Client: Which surface of the target does the binder cover?

Consultant: A patch of strands and surrounding loops on the flagellar assembly factor FliW from Deefgea, mixing hydrophobic and charged side chains. Every structure and binding outcome here is computed, and none is measured.

Client: The target sequence is: MQVYPSRFGQIEVDPDTIIQFPLGIPGFEDCKNYKLLHEEKPDPKVLWLQSLDDAAVLFTLVETERLGLNYALTLSDEECQQIDLTTANDAKLFLILSRPEGQAISANTNAPLVINLQSRKGLQKLDVKADIVFRNT

The starting nanobody is: QVQLQESGGGLVQAGGSLRLSCAASGYSIDDLDMGWYRQAPGKEREFVAAILILGSTMYADSVKGRFTISRDNAKNTVYLQMNSLKPEDTAVYYCAAWPANGGYRDYWGQGTQVTVSS

Here is the predicted structure of the unmutated complex.
Amino acid sequence: MQVYPSRFGQIEVDPDTIIQFPLGIPGFEDCKNYKLLHEEKPDPKVLWLQSLDDAAVLFTLVETERLGLNYALTLSDEECQQIDLTTANDAKLFLILSRPEGQAISANTNAPLVINLQSRKGLQKLDVKADIVFRNT
Amino acid sequence: QVQLQESGGGLVQAGGSLRLSCAASGYSIDDLDMGWYRQAPGKEREFVAAILILGSTMYADSVKGRFTISRDNAKNTVYLQMNSLKPEDTAVYYCAAWPANGGYRDYWGQGTQVTVSS
């Protein structure tokens, strides 16, 4: 266990839970190590990706499945190698939430984060198209 | 440019309660994560509580169950209800705001003193 500064004070982090973005996230390339945080409740819907390299860098995430979005996503051999992805079932897709000034909260659906849950490595895939599925449940 | 102003601090007996307010001006808090931090004399500033744009809350372990953060977006104001106060809660309390999308711009108030006597 190591202690890191974060937006939420000092946090104890098990090194085995650190998520690495080997190339960083575009715009934040100097931040490569992250901790995924969530509310202490069953089945949390919103997650936070806290940089361990810069406490001020924090992203709000939502899993794409919870938004009713379907992705036909193809990773290149290089991208799969970057995150050690060998089976599709190991990948989870998340969207970064934002609120442009004076506008409603939105998700960047064209640039999901792809995180390999087994290797705990991720990347941001740019210029992706999603099929929108409306769910009223 | 967001301006944050804290109020509601003061002197209170151990076991008592205070409610801090943070009024924002110059920008809507609808798209900001908001938090409270505190700094005791001779110590580094520490996290107390945060309320994020979707309503989720986070608390430091030392205040869980005693403090409640809330927001009223219509009044552009964030609150910290502090119950069961202890002398170790004595500090200057700062309101802070930051963008929910990983931006670097942080906004801070000037702070309000809370003193808890034994």

Numbering is sequential along each chain, with no antibody scheme, and each step is compared with the working design, the best so far. First, how does Ser56Lys/Gly103Tyr look for binding?

Consultant: Poor; predicted binding deteriorates. In CDR2, Ser56 hydrogen-bonds to target Glu39 and lies against target Trp48, while Gly103 in CDR3 only grazes the target. The mutant has no reliable placement. Either larger side chain might crowd the interface.

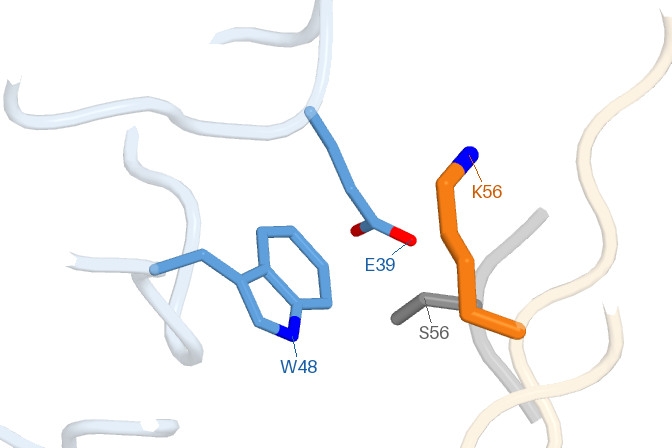
Ser56Lys near target Glu39 and Trp48, with the old side chain gray, the new one orange and target residues blue. Each close-up shows one of several predicted models, with close polar atoms joined by dashes; the text follows the consensus of the predictions, so the two can differ.

Client: So if I introduce Ser56Phe/Tyr104Pro, does binding go down?

Consultant: Yes, it is predicted to drop, again without a trustworthy pose. Phenylalanine cannot make serine's hydrogen bond to target Glu39, and proline removes the CDR3 ring resting on target Phe28. Either could be responsible.

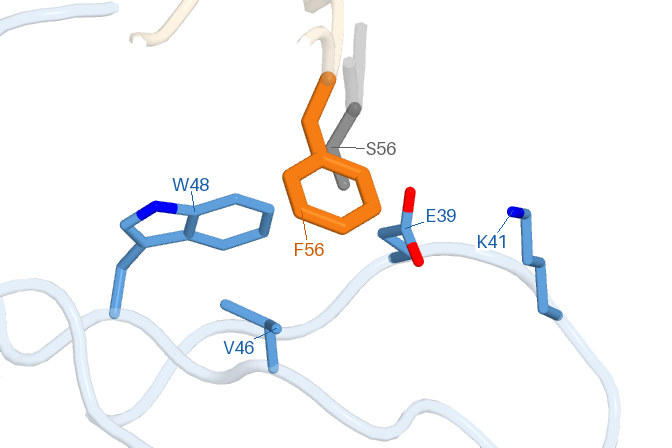
Ser56Phe with target Glu39, Lys41, Val46 and Trp48.

Client: Is binding worse or better with Asp31Ser/Asn101Asp?

Consultant: Far better in the prediction, and both join the working design. In CDR1, Ser31 keeps aspartate's packing against target Arg99 and adds a hydrogen bond to its backbone, while binder Asp30 gains a salt bridge to that arginine. In CDR3, Asp101 lies against target Ser98 as asparagine does. The new bonds plausibly help, but the credit is shared.

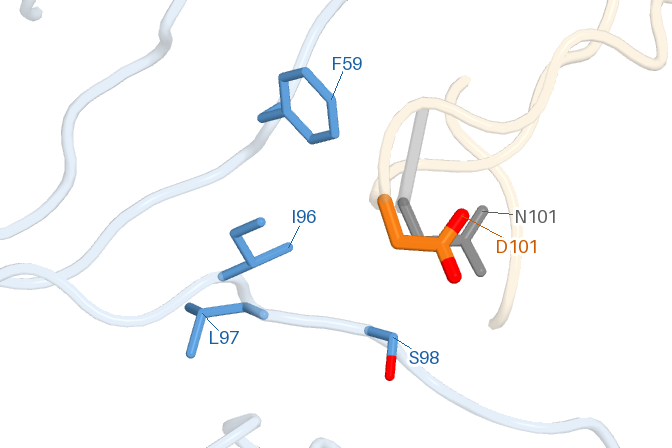
Asn101Asp with target Phe59, Ile96, Leu97 and Ser98.

Client: How does Tyr104Arg look?

Consultant: Promising: predicted binding improves, so it carries forward. Tyrosine packs against target Phe28 and Val57. Arginine gives up the first contact, keeps the second and forms salt bridges with target Asp30 and Asp54. A long, positive side chain seems to suit this acidic corner.

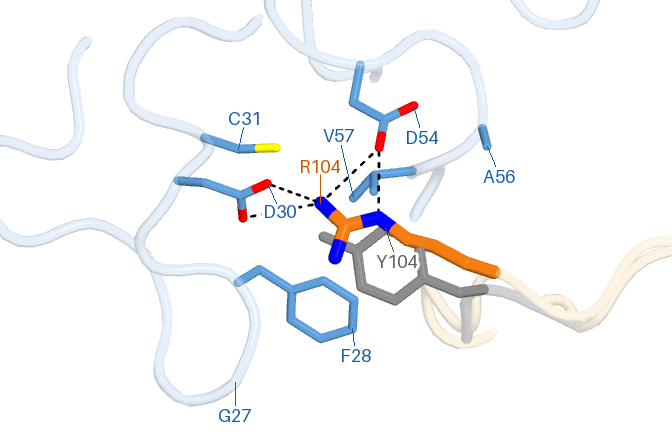
Tyr104Arg with target Phe28, Asp30, Asp54 and Val57.

Client: If I introduce Leu52Phe, does binding go down?

Consultant: No, it holds about steady in the prediction, and the working design keeps leucine. Both side chains at this CDR2 position nestle against target Phe8 and Trp48. With the larger ring, binder Phe47 loses contact with target Gly9, and binder Ala50 with target Phe8, perhaps offsetting any gain.

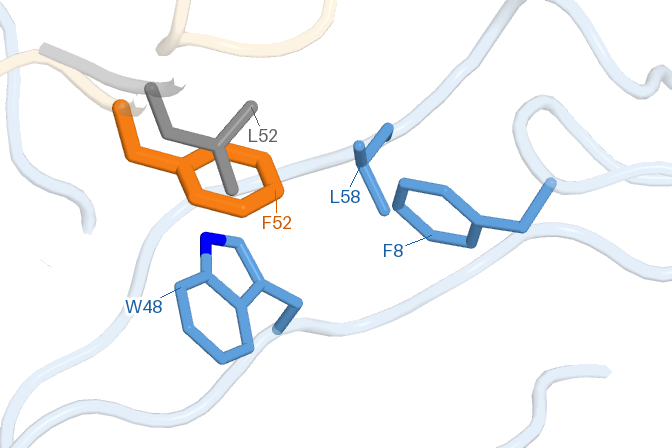
Leu52Phe with target Phe8, Trp48 and Leu58.

Client: Is binding worse or better with Leu54Tyr/Thr57Ala, both in CDR2?

Consultant: Worse, as modelled. Leu54 packs against target Val46 and Ile105. Tyrosine trades Val46 for target Thr60 and Leu97 and hydrogen-bonds to the backbone of target Ser98, while position 57 hardly reaches the target either way. Binder Ala100 loses its backbone-to-backbone bond with target Thr60, which may outweigh the new contacts.

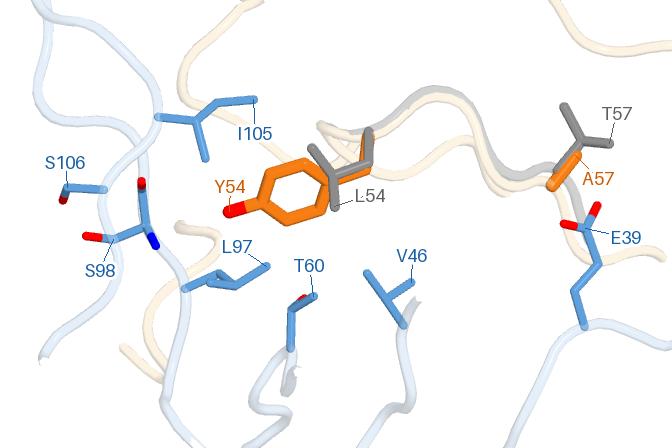
Leu54Tyr/Thr57Ala with target Glu39, Val46, Thr60, Leu97, Ser98 and Ile105.

Client: How does Leu52Phe/Trp98Phe/Arg105Leu look?

Consultant: Poor; computed binding weakens. Phe52 behaves as before, Phe98 in CDR3 still leans on target Arg7, and position 105 has no lasting contact with either side chain. Binder Asp106, however, loses its salt bridge to that arginine. Since Leu52Phe alone is about neutral, suspicion falls on the CDR3 mutations.

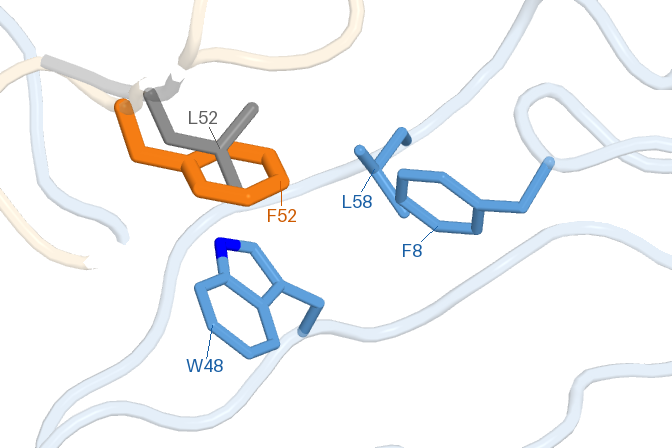
Leu52Phe with target Phe8, Trp48 and Leu58.

Client: If I introduce Met58Asn, does binding go down?

Consultant: Yes, the prediction has it dropping. This CDR2 methionine touches target Phe8 and Trp48, whereas asparagine reaches only Phe8, and binder Ala100 loses a hydrogen bond to target Thr60. A polar amide may be an awkward neighbor for those rings.

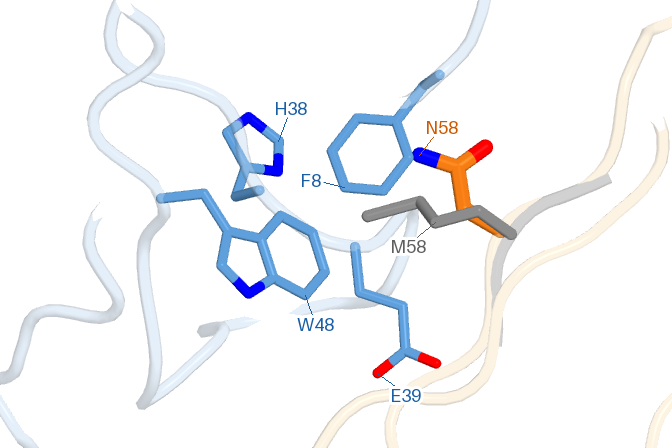
Met58Asn with target Phe8, His38, Glu39 and Trp48.

Client: Is binding worse or better with Leu32Phe/Leu52Phe/Gly103Asp?

Consultant: Better, as predicted, and all three enter the working design. Position 32 in CDR1 has no stable target contact before or after, Phe52 keeps leucine's partners, target Phe8 and Trp48, and Asp103 merely brushes target Phe28 and Ala56. The contacts do not explain the gain.

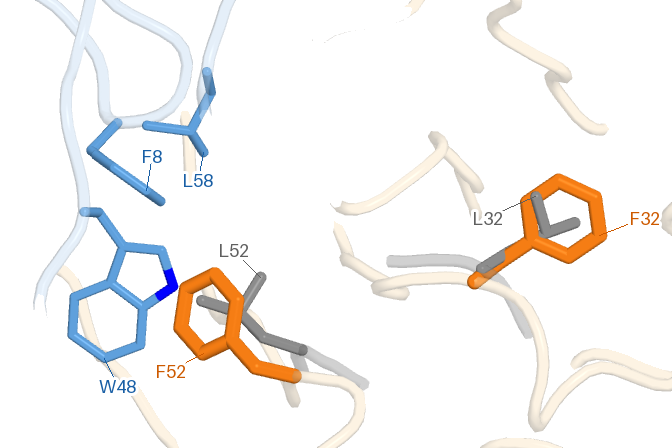
Leu32Phe/Leu52Phe, with target Phe8, Trp48 and Leu58 drawn.

Client: How does Leu54Phe/Trp98Asp/Asp103Met look?

Consultant: Very poor; predicted binding deteriorates sharply, and no dependable pose emerges. The mutations replace the leucine against target Val46 and Ile105, the tryptophan against target Arg7, and a peripheral aspartate. Acid might seem a natural partner for arginine, but it sacrifices a broad packing surface. No single culprit can be identified.

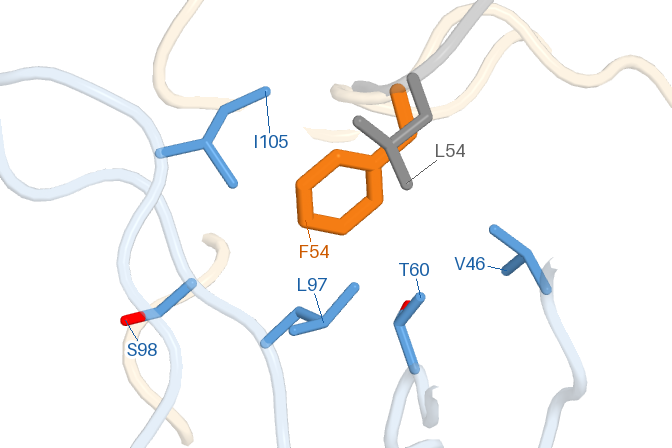
Leu54Phe with target Val46, Thr60, Leu97 and Ile105.

Client: If I introduce Phe52Ile/Ile53Val/Gly102Ser, does binding go down?

Consultant: Yes, it is expected to drop steeply. Ile52 loses target Phe8, while Val53 keeps target Ile105 and adds Thr60. In CDR3, Gly102 bonds backbone to backbone with target Leu58. Serine loses that bond, and binder Ala100 loses its counterpart with target Thr60. A side chain at 102 may prevent the backbones from meeting, though the CDR2 mutations could contribute.

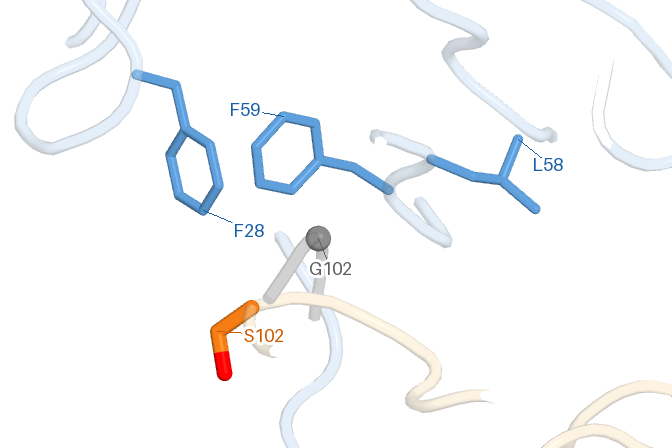
Gly102Ser with target Phe28, Leu58 and Phe59.

Client: Is binding worse or better with Trp98Phe/Pro99Arg/Arg104Pro?

Consultant: Far worse in the prediction. Phe98 stays against target Arg7, and the backbone of binder Arg99 gains a hydrogen bond to it. But Pro104 only packs against target Ala56, forfeiting the salt bridges to target Asp30 and Asp54, and binder Asp33 replaces Asp106 as the partner of target Arg7. The lost bridges are a likely cost.

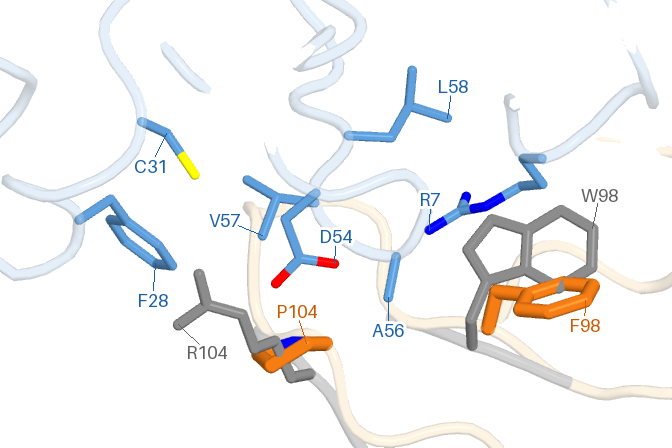
Trp98Phe/Arg104Pro with target Arg7, Asp54, Ala56 and Val57.

Client: How does Asp101Tyr look?

Consultant: Very poor; modelled binding falls a long way. Tyrosine still touches target Ser98, but the neighboring binder Ala100 loses both its hydrogen bonds to target Thr60. The bulky ring probably pushes CDR3 away from that strand, and losing a negative charge near target Arg99 may also matter.

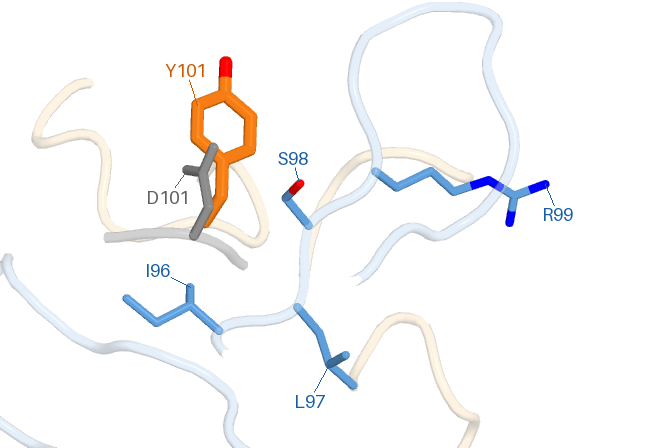
Asp101Tyr with target Ile96, Leu97, Ser98 and Arg99.

Client: If I introduce Ser31Thr/Asp33Gln/Ser56Ala, does binding go down?

Consultant: Yes, a large drop is predicted. Thr31 touches target Arg99 without serine's hydrogen bond to its backbone, and Ala56 keeps target Trp48 but cannot bond to target Glu39. Gln33 in CDR1 gains a hydrogen bond to target Thr60, which aspartate scarcely reaches. That apparently fails to compensate.

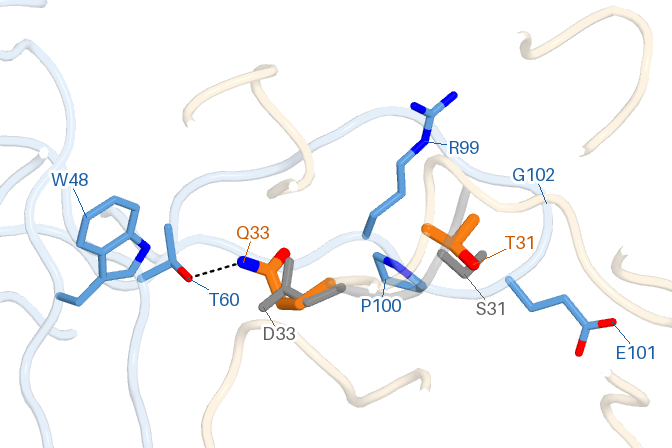
Ser31Thr/Asp33Gln with target Trp48, Thr60 and Arg99.

Client: Is binding worse or better with Met58Gly?

Consultant: Neither; it is predicted to be about unchanged, and methionine stays. Glycine gives up the packing against target Phe8, so that contact seems dispensable. The earlier setback with asparagine may therefore reflect what the amide introduces, although the working design has changed since.

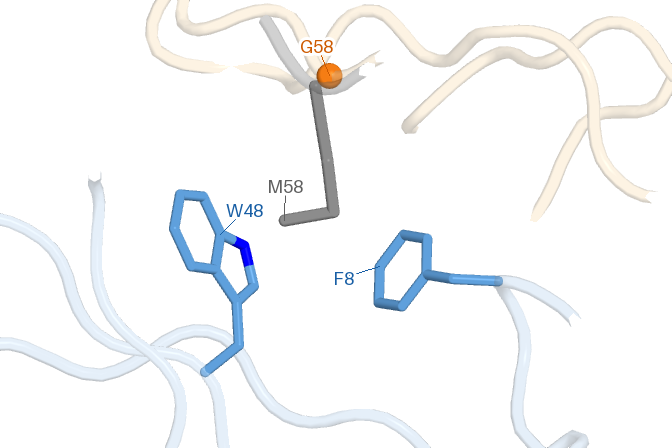
Met58Gly with target Phe8 and Trp48.

Client: How does Asp33Val/Arg104Pro look?

Consultant: Very poor; computed binding deteriorates greatly. Val33 has no persistent target contact, and Pro104 again swaps two salt bridges for packing against target Ala56. Binder Leu54 also leaves target Val46, and binder Thr57 takes over bonding to target Glu39 from Ser56. Proline at 104 is a recurring suspect, though never tested alone.

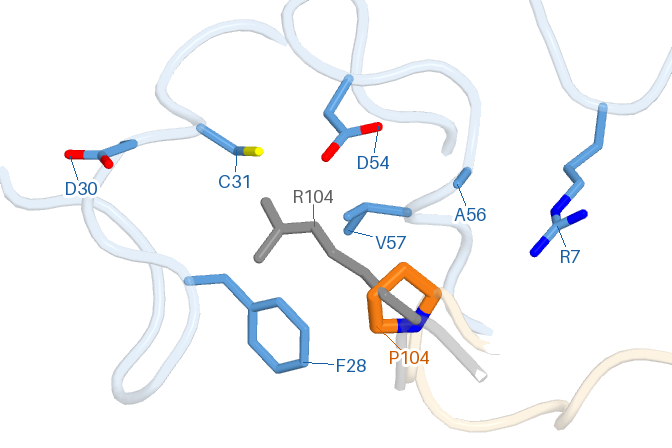
Arg104Pro with target Asp30, Asp54, Ala56 and Val57.

Client: If I introduce Ser31Ala/Gly102Asn, does binding go down?

Consultant: Yes, it drops heavily in the prediction. Ala31 lacks the hydroxyl for bonding to the backbone of target Arg99. Asn102 loses the backbone pairing with target Leu58, and binder Ala100 loses its bonds to target Thr60. This echoes Gly102Ser and suggests a need for glycine, though neither replacement comes alone.

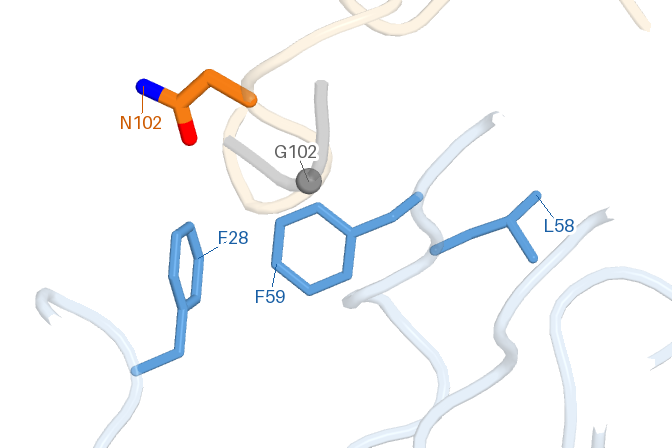
Gly102Asn with target Phe28, Leu58 and Phe59.

Client: Is binding worse or better with Phe52Ile/Asp103Ile?

Consultant: Worse, as modelled. Ile52 again keeps target Trp48 but loses Phe8, and Ile103, like aspartate, only skims the target. Binder Ser56 loses its hydrogen bond to target Glu39, and binder Ala100 loses one to target Thr60. Isoleucine's branched shape may fit poorly at 52, but the lost charge at 103 could matter too.

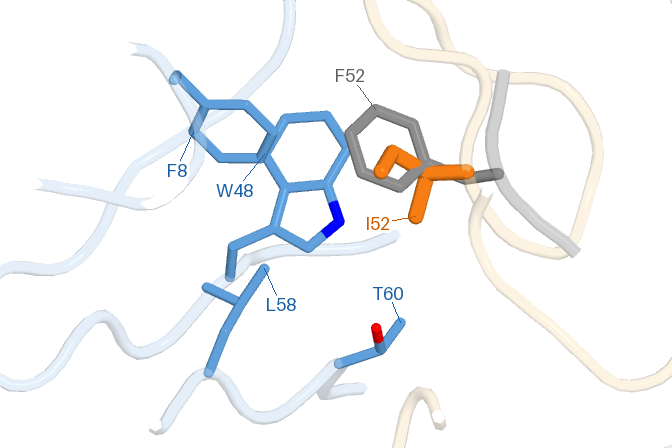
Phe52Ile with target Phe8, Trp48, Leu58 and Thr60.

Client: Which design is best overall?

Consultant: The one carrying Asp31Ser/Leu32Phe/Leu52Phe/Asn101Asp/Gly103Asp/Tyr104Arg. It is predicted to bind far better than the starting nanobody, with a confidently modelled interface.

Its sequence is: QVQLQESGGGLVQAGGSLRLSCAASGYSIDSFDMGWYRQAPGKEREFVAAIFILGSTMYADSVKGRFTISRDNAKNTVYLQMNSLKPEDTAVYYCAAWPADGDRRDYWGQGTQVTVSS

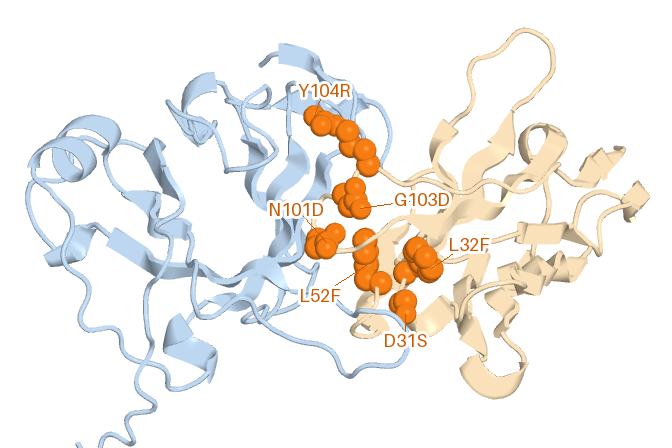
The whole final complex, with the target pale blue, the binder pale orange and side chains that differ from the start as orange spheres.

Client: What does this target want from a binder?

Consultant: The predictions favor a CDR3 whose backbone pairs with the target strand, through Ala100 to target Thr60 and Gly102 to target Leu58, with a compact residue such as aspartate at 101. They favor complementary charges around it: binder Arg104 for target Asp30 and Asp54, binder Asp106 for target Arg7, and binder Asp30 for target Arg99. Binder Trp98 and framework Tyr37 also hold target Arg7.

In CDR2, they favor leucine or phenylalanine at 52 against target Phe8 and Trp48, and leucine at 54 against target Val46 and Ile105. Small serines at binder positions 31 and 56 supply hydrogen bonds to target Arg99 and Glu39.

The clearest things to avoid are tyrosine at binder position 101 and asparagine at 58, each predicted to weaken binding on its own. With less certainty, because the evidence comes from combined mutations, the predictions also disfavor a side chain at 102, proline at 104, isoleucine at 52, rings at 54, and replacing Trp98 or either of those serines.